Side-chain swaps in a nanobody against a putative gamma-glutamylcyclotransferase

The starting design is a nanobody modelled against a putative gamma-glutamylcyclotransferase from Christiangramia. Every structure and binding effect described here comes from computation, not measurement.

Target sequence: MENLFVYGTLRDEKIRQNIFGRRIKGREDLLAGYEKYSIRIPDNSSGNFYPAIRPSKKEKSTVKGMVLRLKEEELSMADSYEGNSYFREKLKLQSGIIAWAYIGKK

Starting nanobody: QVQLQESGGGLVQAGGSLRLSCAASGSVFGINGMGWYRQAPGKQREFVAISLKDKETYAGSVKGRFTISRDNAKNTVYLQMNSLEPEDTAVYYCNVFKAKLLYWGQGTQVTVSA

The predicted pose of the binder on its target:
Amino acid sequence: MENLFVYGTLRDEKIRQNIFGRRIKGREDLLAGYEKYSIRIPDNSSGNFYPAIRPSKKEKSTVKGMVLRLKEEELSMADSYEGNSYFREKLKLQSGIIAWAYIGKK
Amino acid sequence: QVQLQESGGGLVQAGGSLRLSCAASGSVFGINGMGWYRQAPGKQREFVAISLKDKETYAGSVKGRFTISRDNAKNTVYLQMNSLEPEDTAVYYCNVFKAKLLYWGQGTQVTVSA
């Protein structure tokens, strides 16, 4: 089992159910030292903006999200969904939970 | 904007093999993951396998029996299904992940008789 901290579209239970094929409850949590911003992910339908996070110069900056407990194969599904605009890194949340989080490449 | 065409389904006896194919066409640039899900009557759709870059991932129930492979030049994903059992009976759906969108094929029926 792996922990994944989500702060964007994966917070939506319907999106999670579509990707993972099961209901996955999240536990609310905070990530300190990071800030939210928007990235553009180009596709052929239209250019859409999606949430991303990056390290913040402000130590008190926090990102609100939730922690999902995923099987390793489900983490691979999340990787496929998030795509090449993000990379994953293990981070410590305010609760003390160690979780993966998707960080924007630019 | 991505169209998916599955093929290779059918009726097979337990212990047999089938190979599914799924060709992607249309706006195929930037396809990230390609994979297979299945749905048996009265059940939720479930994950089978996914190919992402150089990594293949399988559901526990099919590991060792099914093999996913990919021809990136043809934008085609394959599922080799060996040692089939009646519980593998389902509609198999190809899927594609692109730019936070999921595209699904219409499905191909696989029926495994005792």

Residues are numbered sequentially along each chain, not by an antibody scheme. The nanobody lies along the target's helical stretch from E73 to E82, which it meets with framework F47, N32 of CDR1, and L52 and T57 of CDR2. Its K53 hydrogen-bonds to target N84, and its Y37 to the backbone of target I19. In CDR3, F97 rests against target S80 and Y81, L102 touches N18, I19 and Y81, and K100 reaches among I41, Y50, Y81 and Y86 to form a salt bridge with E82.

Each mutant is made from, and compared with, the best design so far, called the parent sequence. All swaps are in the nanobody.

1. A99S leaves predicted affinity about unchanged. This CDR3 alanine only grazes target I41, P42, D43 and Y50, whereas serine hydrogen-bonds to the backbone of P42. Neighbouring K100 loses its hold on target Y86, which may cancel the gain. The swap is not kept.

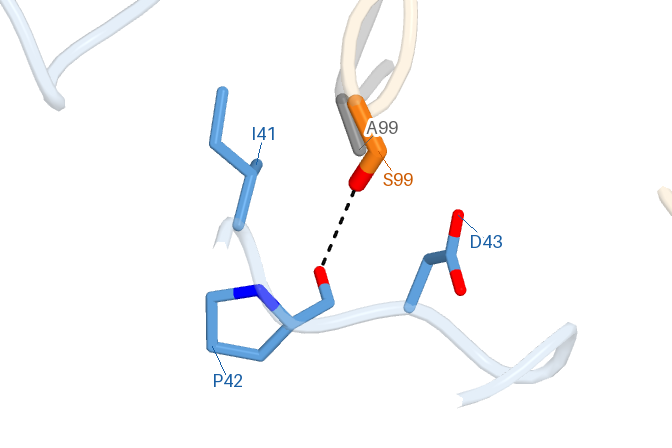
A99S beside target I41, P42 and D43, with the old side chain gray, the new one orange and target residues blue. Only one of the repeated predictions is pictured each time, with dashes for its possible hydrogen bonds; the description keeps to bonds found in a majority of the models.

2. F97L + L102N comes out behind in the prediction and is dropped. Both CDR3 positions loosen: leucine only skims target S80 and Y81, and asparagine leaves Y81 and scarcely reaches N18 and I19. A largely nonpolar patch is probably less well covered, though either swap could be responsible.

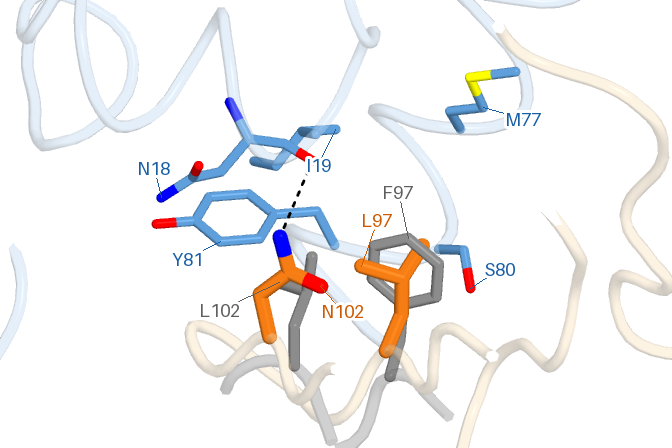
F97L + L102N with target N18, I19, M77, S80 and Y81.

3. With F97K + K100H, predicted affinity falls, and the parent sequence stays. K97 still lies against target S80 and Y81 but brings a charge where a nonpolar ring was. H100 gives up target I41 and trades the salt bridge with E82 for a hydrogen bond. Both changes are plausible costs.

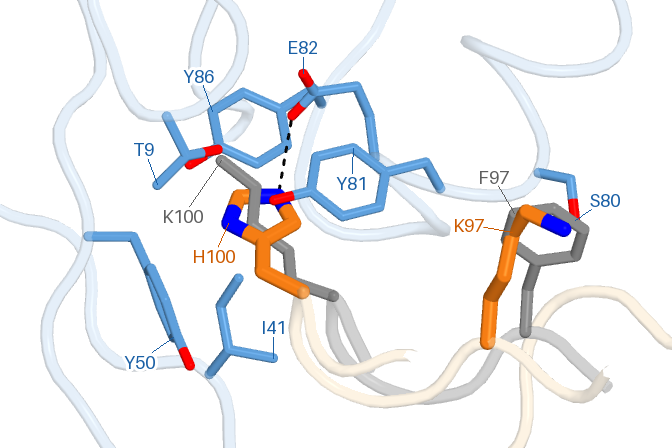
F97K + K100H with target I41, Y50, S80, Y81, E82 and Y86.

4. A99N finishes level with the parent sequence in the prediction and is not adopted. Asparagine leans on target I41 and, like serine, bonds to the backbone of P42. An extra hydrogen bond may earn little when it merely replaces one to water.

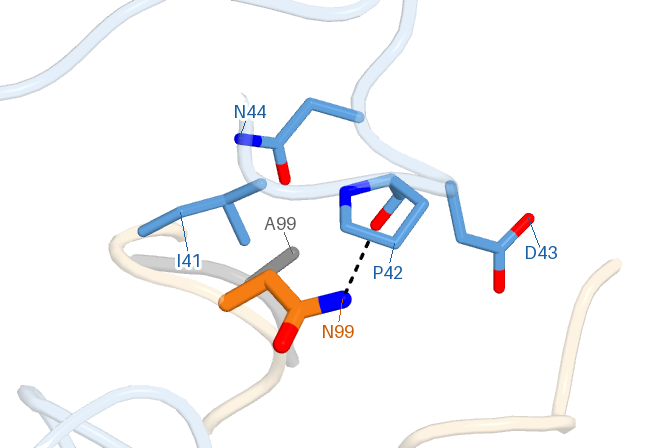
A99N beside target I41, P42, D43 and N44.

5. Predicted affinity falls with A99W, which is discarded. Tryptophan makes fuller contact than alanine with target I41, P42 and D43, but the nanobody's L102 comes away from target I19. The bulky ring may displace CDR3 in a way that serine and asparagine do not.

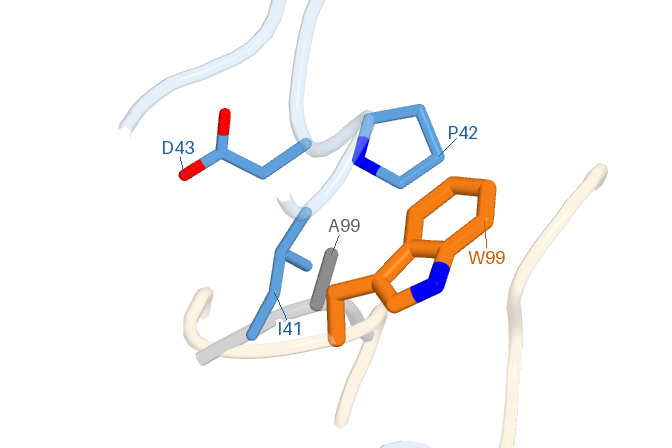
A99W beside target I41, P42 and D43.

6. I50M comes out ahead in the prediction and becomes the parent sequence. The CDR2 isoleucine hardly reaches target S76 and S80, while methionine settles against both and against M77. Its longer, unbranched chain probably fills a gap over the helix. The nanobody's K55 and G33 backbone also gain hydrogen bonds to target S76 and S80, respectively, although K100 loosens its packing against E82.

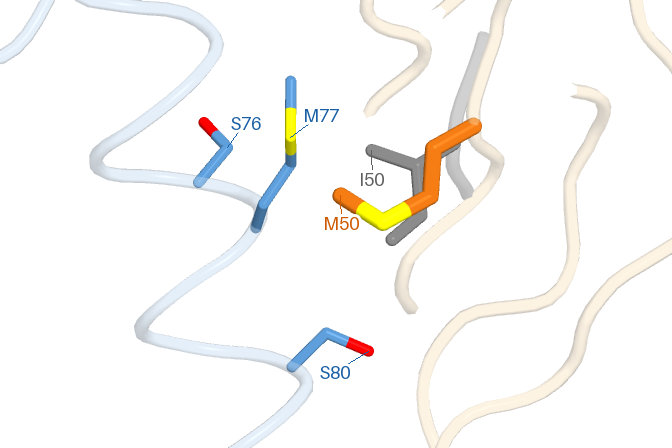
I50M with target S76, M77 and S80.

7. N32D + K100R lowers predicted affinity sharply and is rejected. In CDR1, aspartate loses asparagine's hydrogen bond to the target S80 backbone, and its side chain cannot donate to a carbonyl. R100 keeps the salt bridge with target E82 and bonds to T9, but loses Y86 and a backbone bond with Y81. Keeping that charge pair is evidently not enough, though the blame cannot be divided between the swaps.

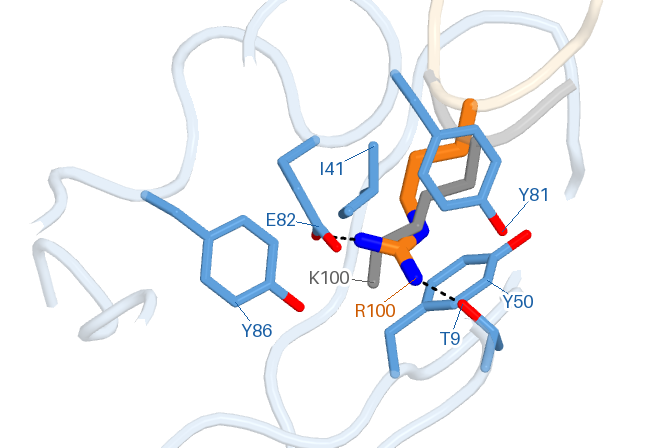
K100R with target T9, I41, Y50, Y81, E82 and Y86.

8. Predicted affinity rises with L52R + L102I, and both swaps enter the parent sequence. In CDR2, arginine preserves leucine's contact with target D79 and S80 and adds a hydrogen bond to N84. Its positive charge may also suit the acidic D79. I102 keeps target I19 and Y81 but lets go of N18. Arginine offers the more obvious explanation, but neither swap is tested alone.

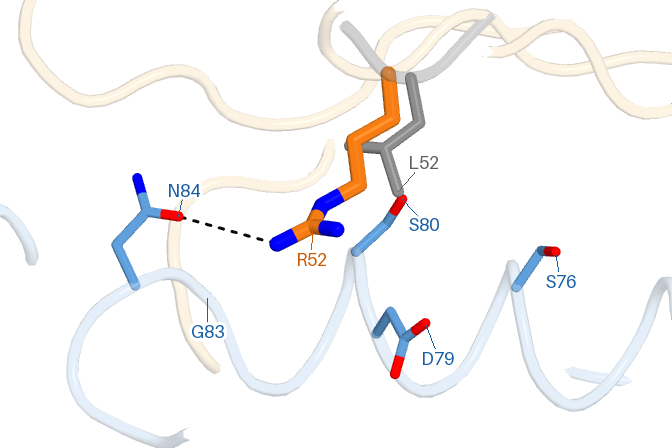
L52R with target S76, D79, S80, G83 and N84.

9. L101A + I102L makes no clear difference to predicted affinity and is set aside. Alanine gives up the CDR3 leucine's contact with target N44, while L102 covers I19 and Y81 much as isoleucine does. The nanobody's S27 gains a hydrogen bond to N44 and its K98 a salt bridge with D43, perhaps offsetting contacts lost by A99 and K100.

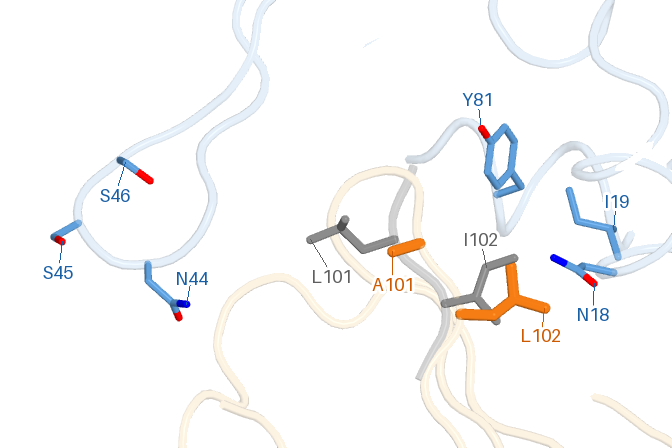
L101A + I102L with target N18, I19, N44, S45 and Y81.

10. K53V + F97Y falls behind in the prediction and is not kept. Valine cannot make lysine's hydrogen bond to target N84 and has no lasting contact. Tyrosine holds target S80 and Y81 but misses I19, which F97 reaches in this parent sequence. Its hydroxyl may sit poorly there, but either loss could explain the result.

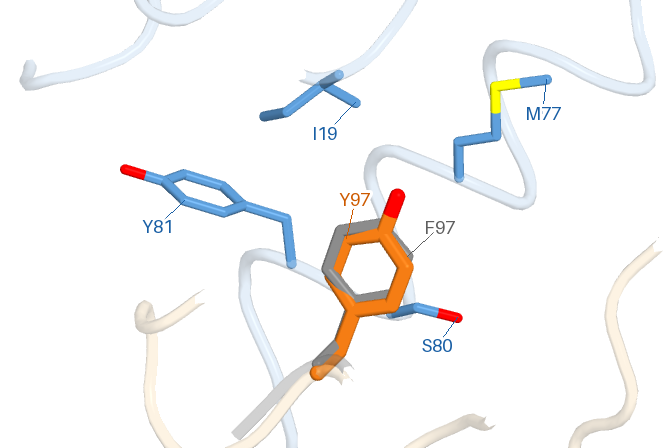
F97Y with target I19, M77, S80 and Y81.

11. F97L alone causes a large fall in predicted affinity, so phenylalanine stays. Leucine retains target S80 and Y81 but not I19. The nanobody's M50 also slips off target S76 and S80, and K53 loses N84. The shorter side chain apparently fails to span the patch, unsettling CDR2 as well.

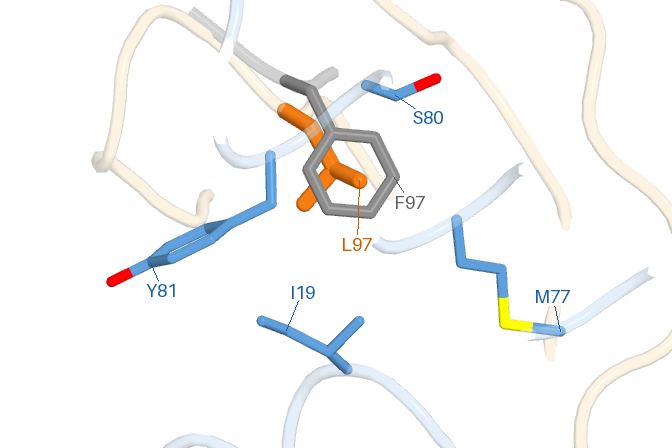
F97L with target I19, M77, S80 and Y81.

12. For G30T + R52Q, predicted affinity holds about steady, and the parent sequence stands. In CDR1, threonine hydrogen-bonds to target D43, which glycine only brushes. Glutamine replaces arginine's contacts with a hydrogen bond to target S80, and K53 loses N84. Either the gains and losses balance, or arginine is not essential.

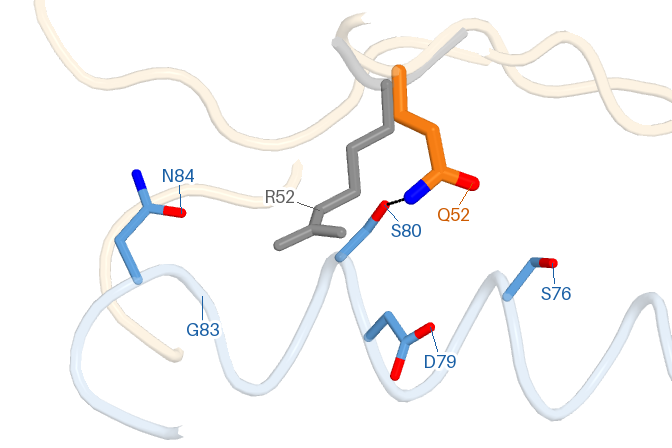
R52Q with target S76, D79, S80, G83 and N84.

13. N32L + L101M comes out behind in the prediction and is dropped. L32 touches target G83 but cannot bond to the S80 backbone, and M101 meets N44 only faintly. Several CDR2 contacts also disappear. As with aspartate, the loss of a donor at position 32 may matter, though it again comes with another swap.

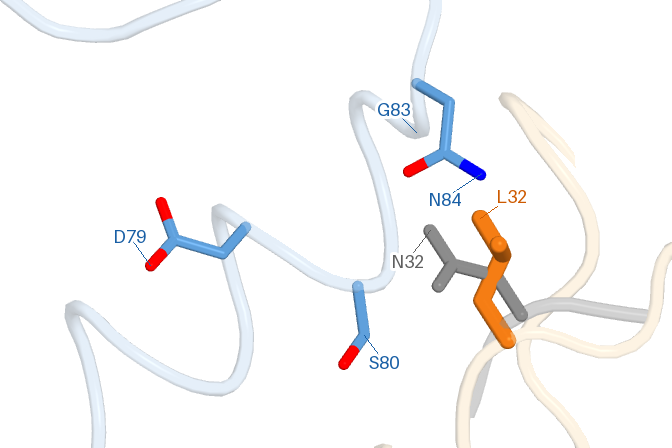
N32L with target D79, S80, G83 and N84.

14. F97M leaves predicted affinity essentially where it was and is not carried forward. Methionine reaches target I19, S80 and Y81, just as phenylalanine does. Set beside leucine and tyrosine, this suggests that the position needs nonpolar reach more than an aromatic ring.

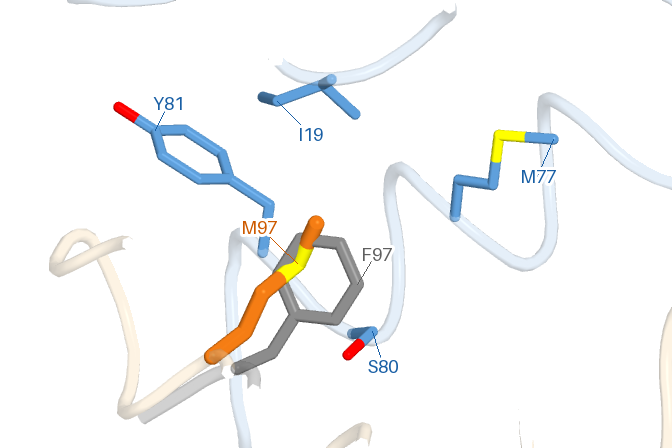
F97M with target I19, M77, S80 and Y81.

15. Predicted affinity falls steeply with G30H + K100I, and neither swap is kept. H30 finds no stable partner. I100 still nestles among target I41, Y50, Y81 and Y86, but the salt bridge with E82 and the backbone bond with Y81 are gone. Leaving an acid unpaired beside a nonpolar group is a likely cost, although replacing the flexible glycine could also hurt.

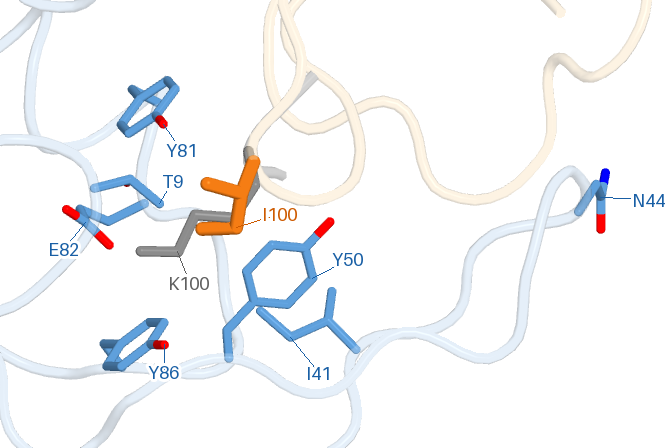
K100I with target T9, I41, Y50, Y81, E82 and Y86.

16. Y58H + Y103S lowers predicted affinity and is discarded. The tyrosines, in CDR2 and CDR3, only graze target E73 and S45, respectively, and their replacements make no persistent contact. Such small contact changes do not explain the result.

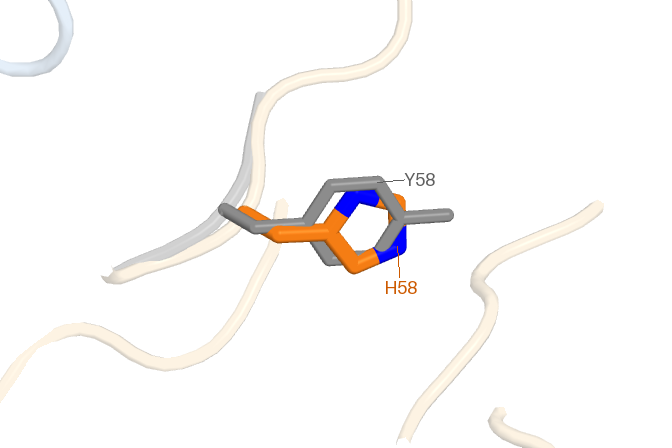
Y58H, with no target residue close enough to be drawn.

17. F97L + L101T comes out far behind in the prediction, leaving the parent sequence in place. L97 again misses target I19, and CDR2 again loosens at S76 and N84. T101 leaves target N44 and only skirts Y50 and Y81. Since F97L alone gives a large fall, threonine need not be at fault.

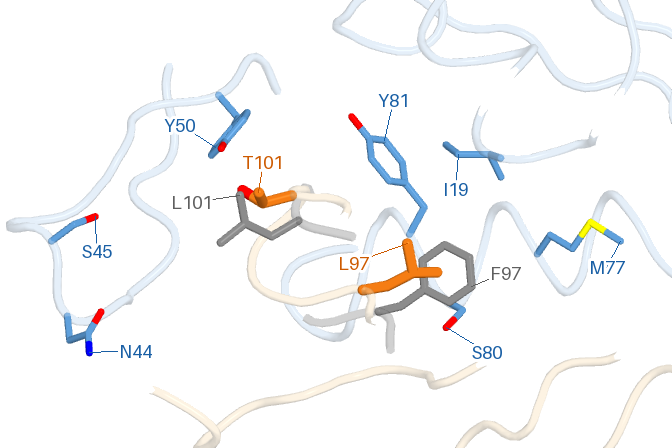
F97L + L101T with target I19, N44, Y50, S80 and Y81.

18. With E56L + L101Q, predicted affinity rises, and the pair joins the parent sequence. Position 56 in CDR2 makes no sustained contact before or after, and Q101 leaves target N44 to lie loosely near Y50. The nanobody's S27 bonds to N44, while K98 and A99 engage D43. Mutant 9 shows a similar rearrangement without a gain, so contacts alone do not account for this one. Removing a negative charge near an acidic target surface may help.

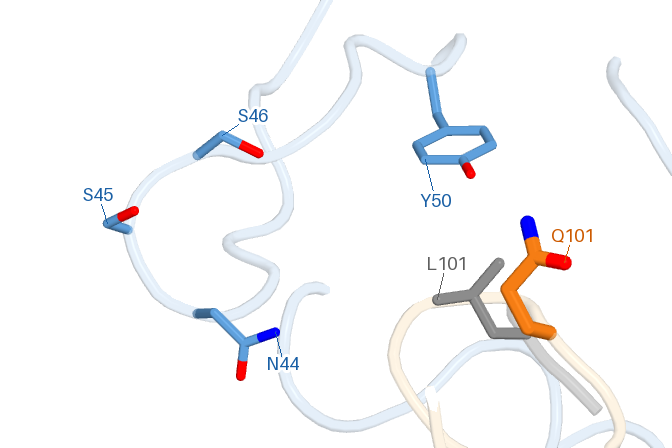
L101Q with target N44, S45, S46 and Y50.

19. G33A + M50I ties with the parent sequence in the prediction and is not adopted. Isoleucine withdraws from target S76 and M77 and hardly meets S80, while the new CDR1 alanine rests against S80. Its methyl group may make up for some of what methionine supplied.

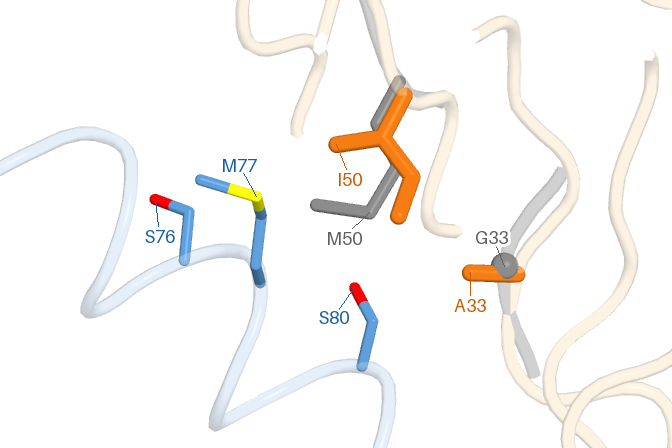
G33A + M50I with target S76, M77 and S80.

The best design is mutant 18, which carries I50M + L52R + E56L + L101Q + L102I. It has a confidently modelled interface and comes out far ahead of the starting design in the prediction.

Final nanobody: QVQLQESGGGLVQAGGSLRLSCAASGSVFGINGMGWYRQAPGKQREFVAMSRKDKLTYAGSVKGRFTISRDNAKNTVYLQMNSLEPEDTAVYYCNVFKAKQIYWGQGTQVTVSA

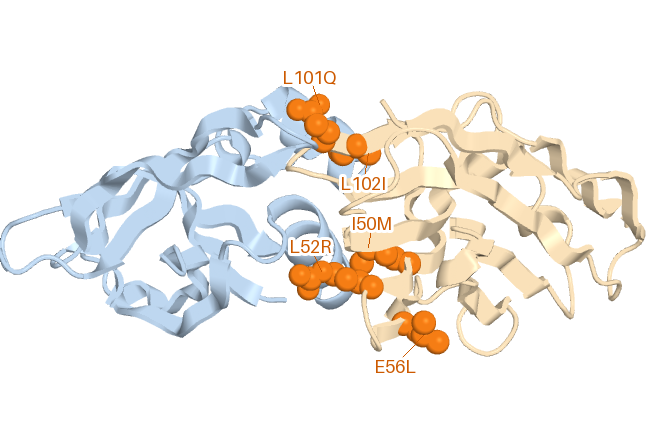
The whole final complex, with the target pale blue, the nanobody pale orange and side chains that differ from the start as orange spheres.

Against this target, the predictions favor covering the patch formed by its I19, S80 and Y81 with a far-reaching nonpolar side chain at nanobody position 97, either phenylalanine or methionine. Isoleucine or leucine at 102 completes the cover over I19. They also favor lysine at 100, whose chain lies among target I41, Y50 and Y81 while its charge pairs with E82. Every replacement there fares worse, although each comes with another swap.

Along the target helix, the predictions favor methionine at nanobody position 50 to fill the space over S76, M77 and S80. Polar side chains suit the edges: asparagine at 32 near the target S80 backbone, arginine or glutamine at 52, and lysine at 53 toward target N84. Leucine at 56 and glutamine at 101 are favored as a pair, for uncertain reasons.

The clearest swaps to avoid are leucine at 97 and tryptophan at 99, where smaller residues are tolerated. Lysine or tyrosine at 97, asparagine at 102 and removal of the tyrosines at 58 and 103 are also disfavored, on the weaker evidence of paired swaps.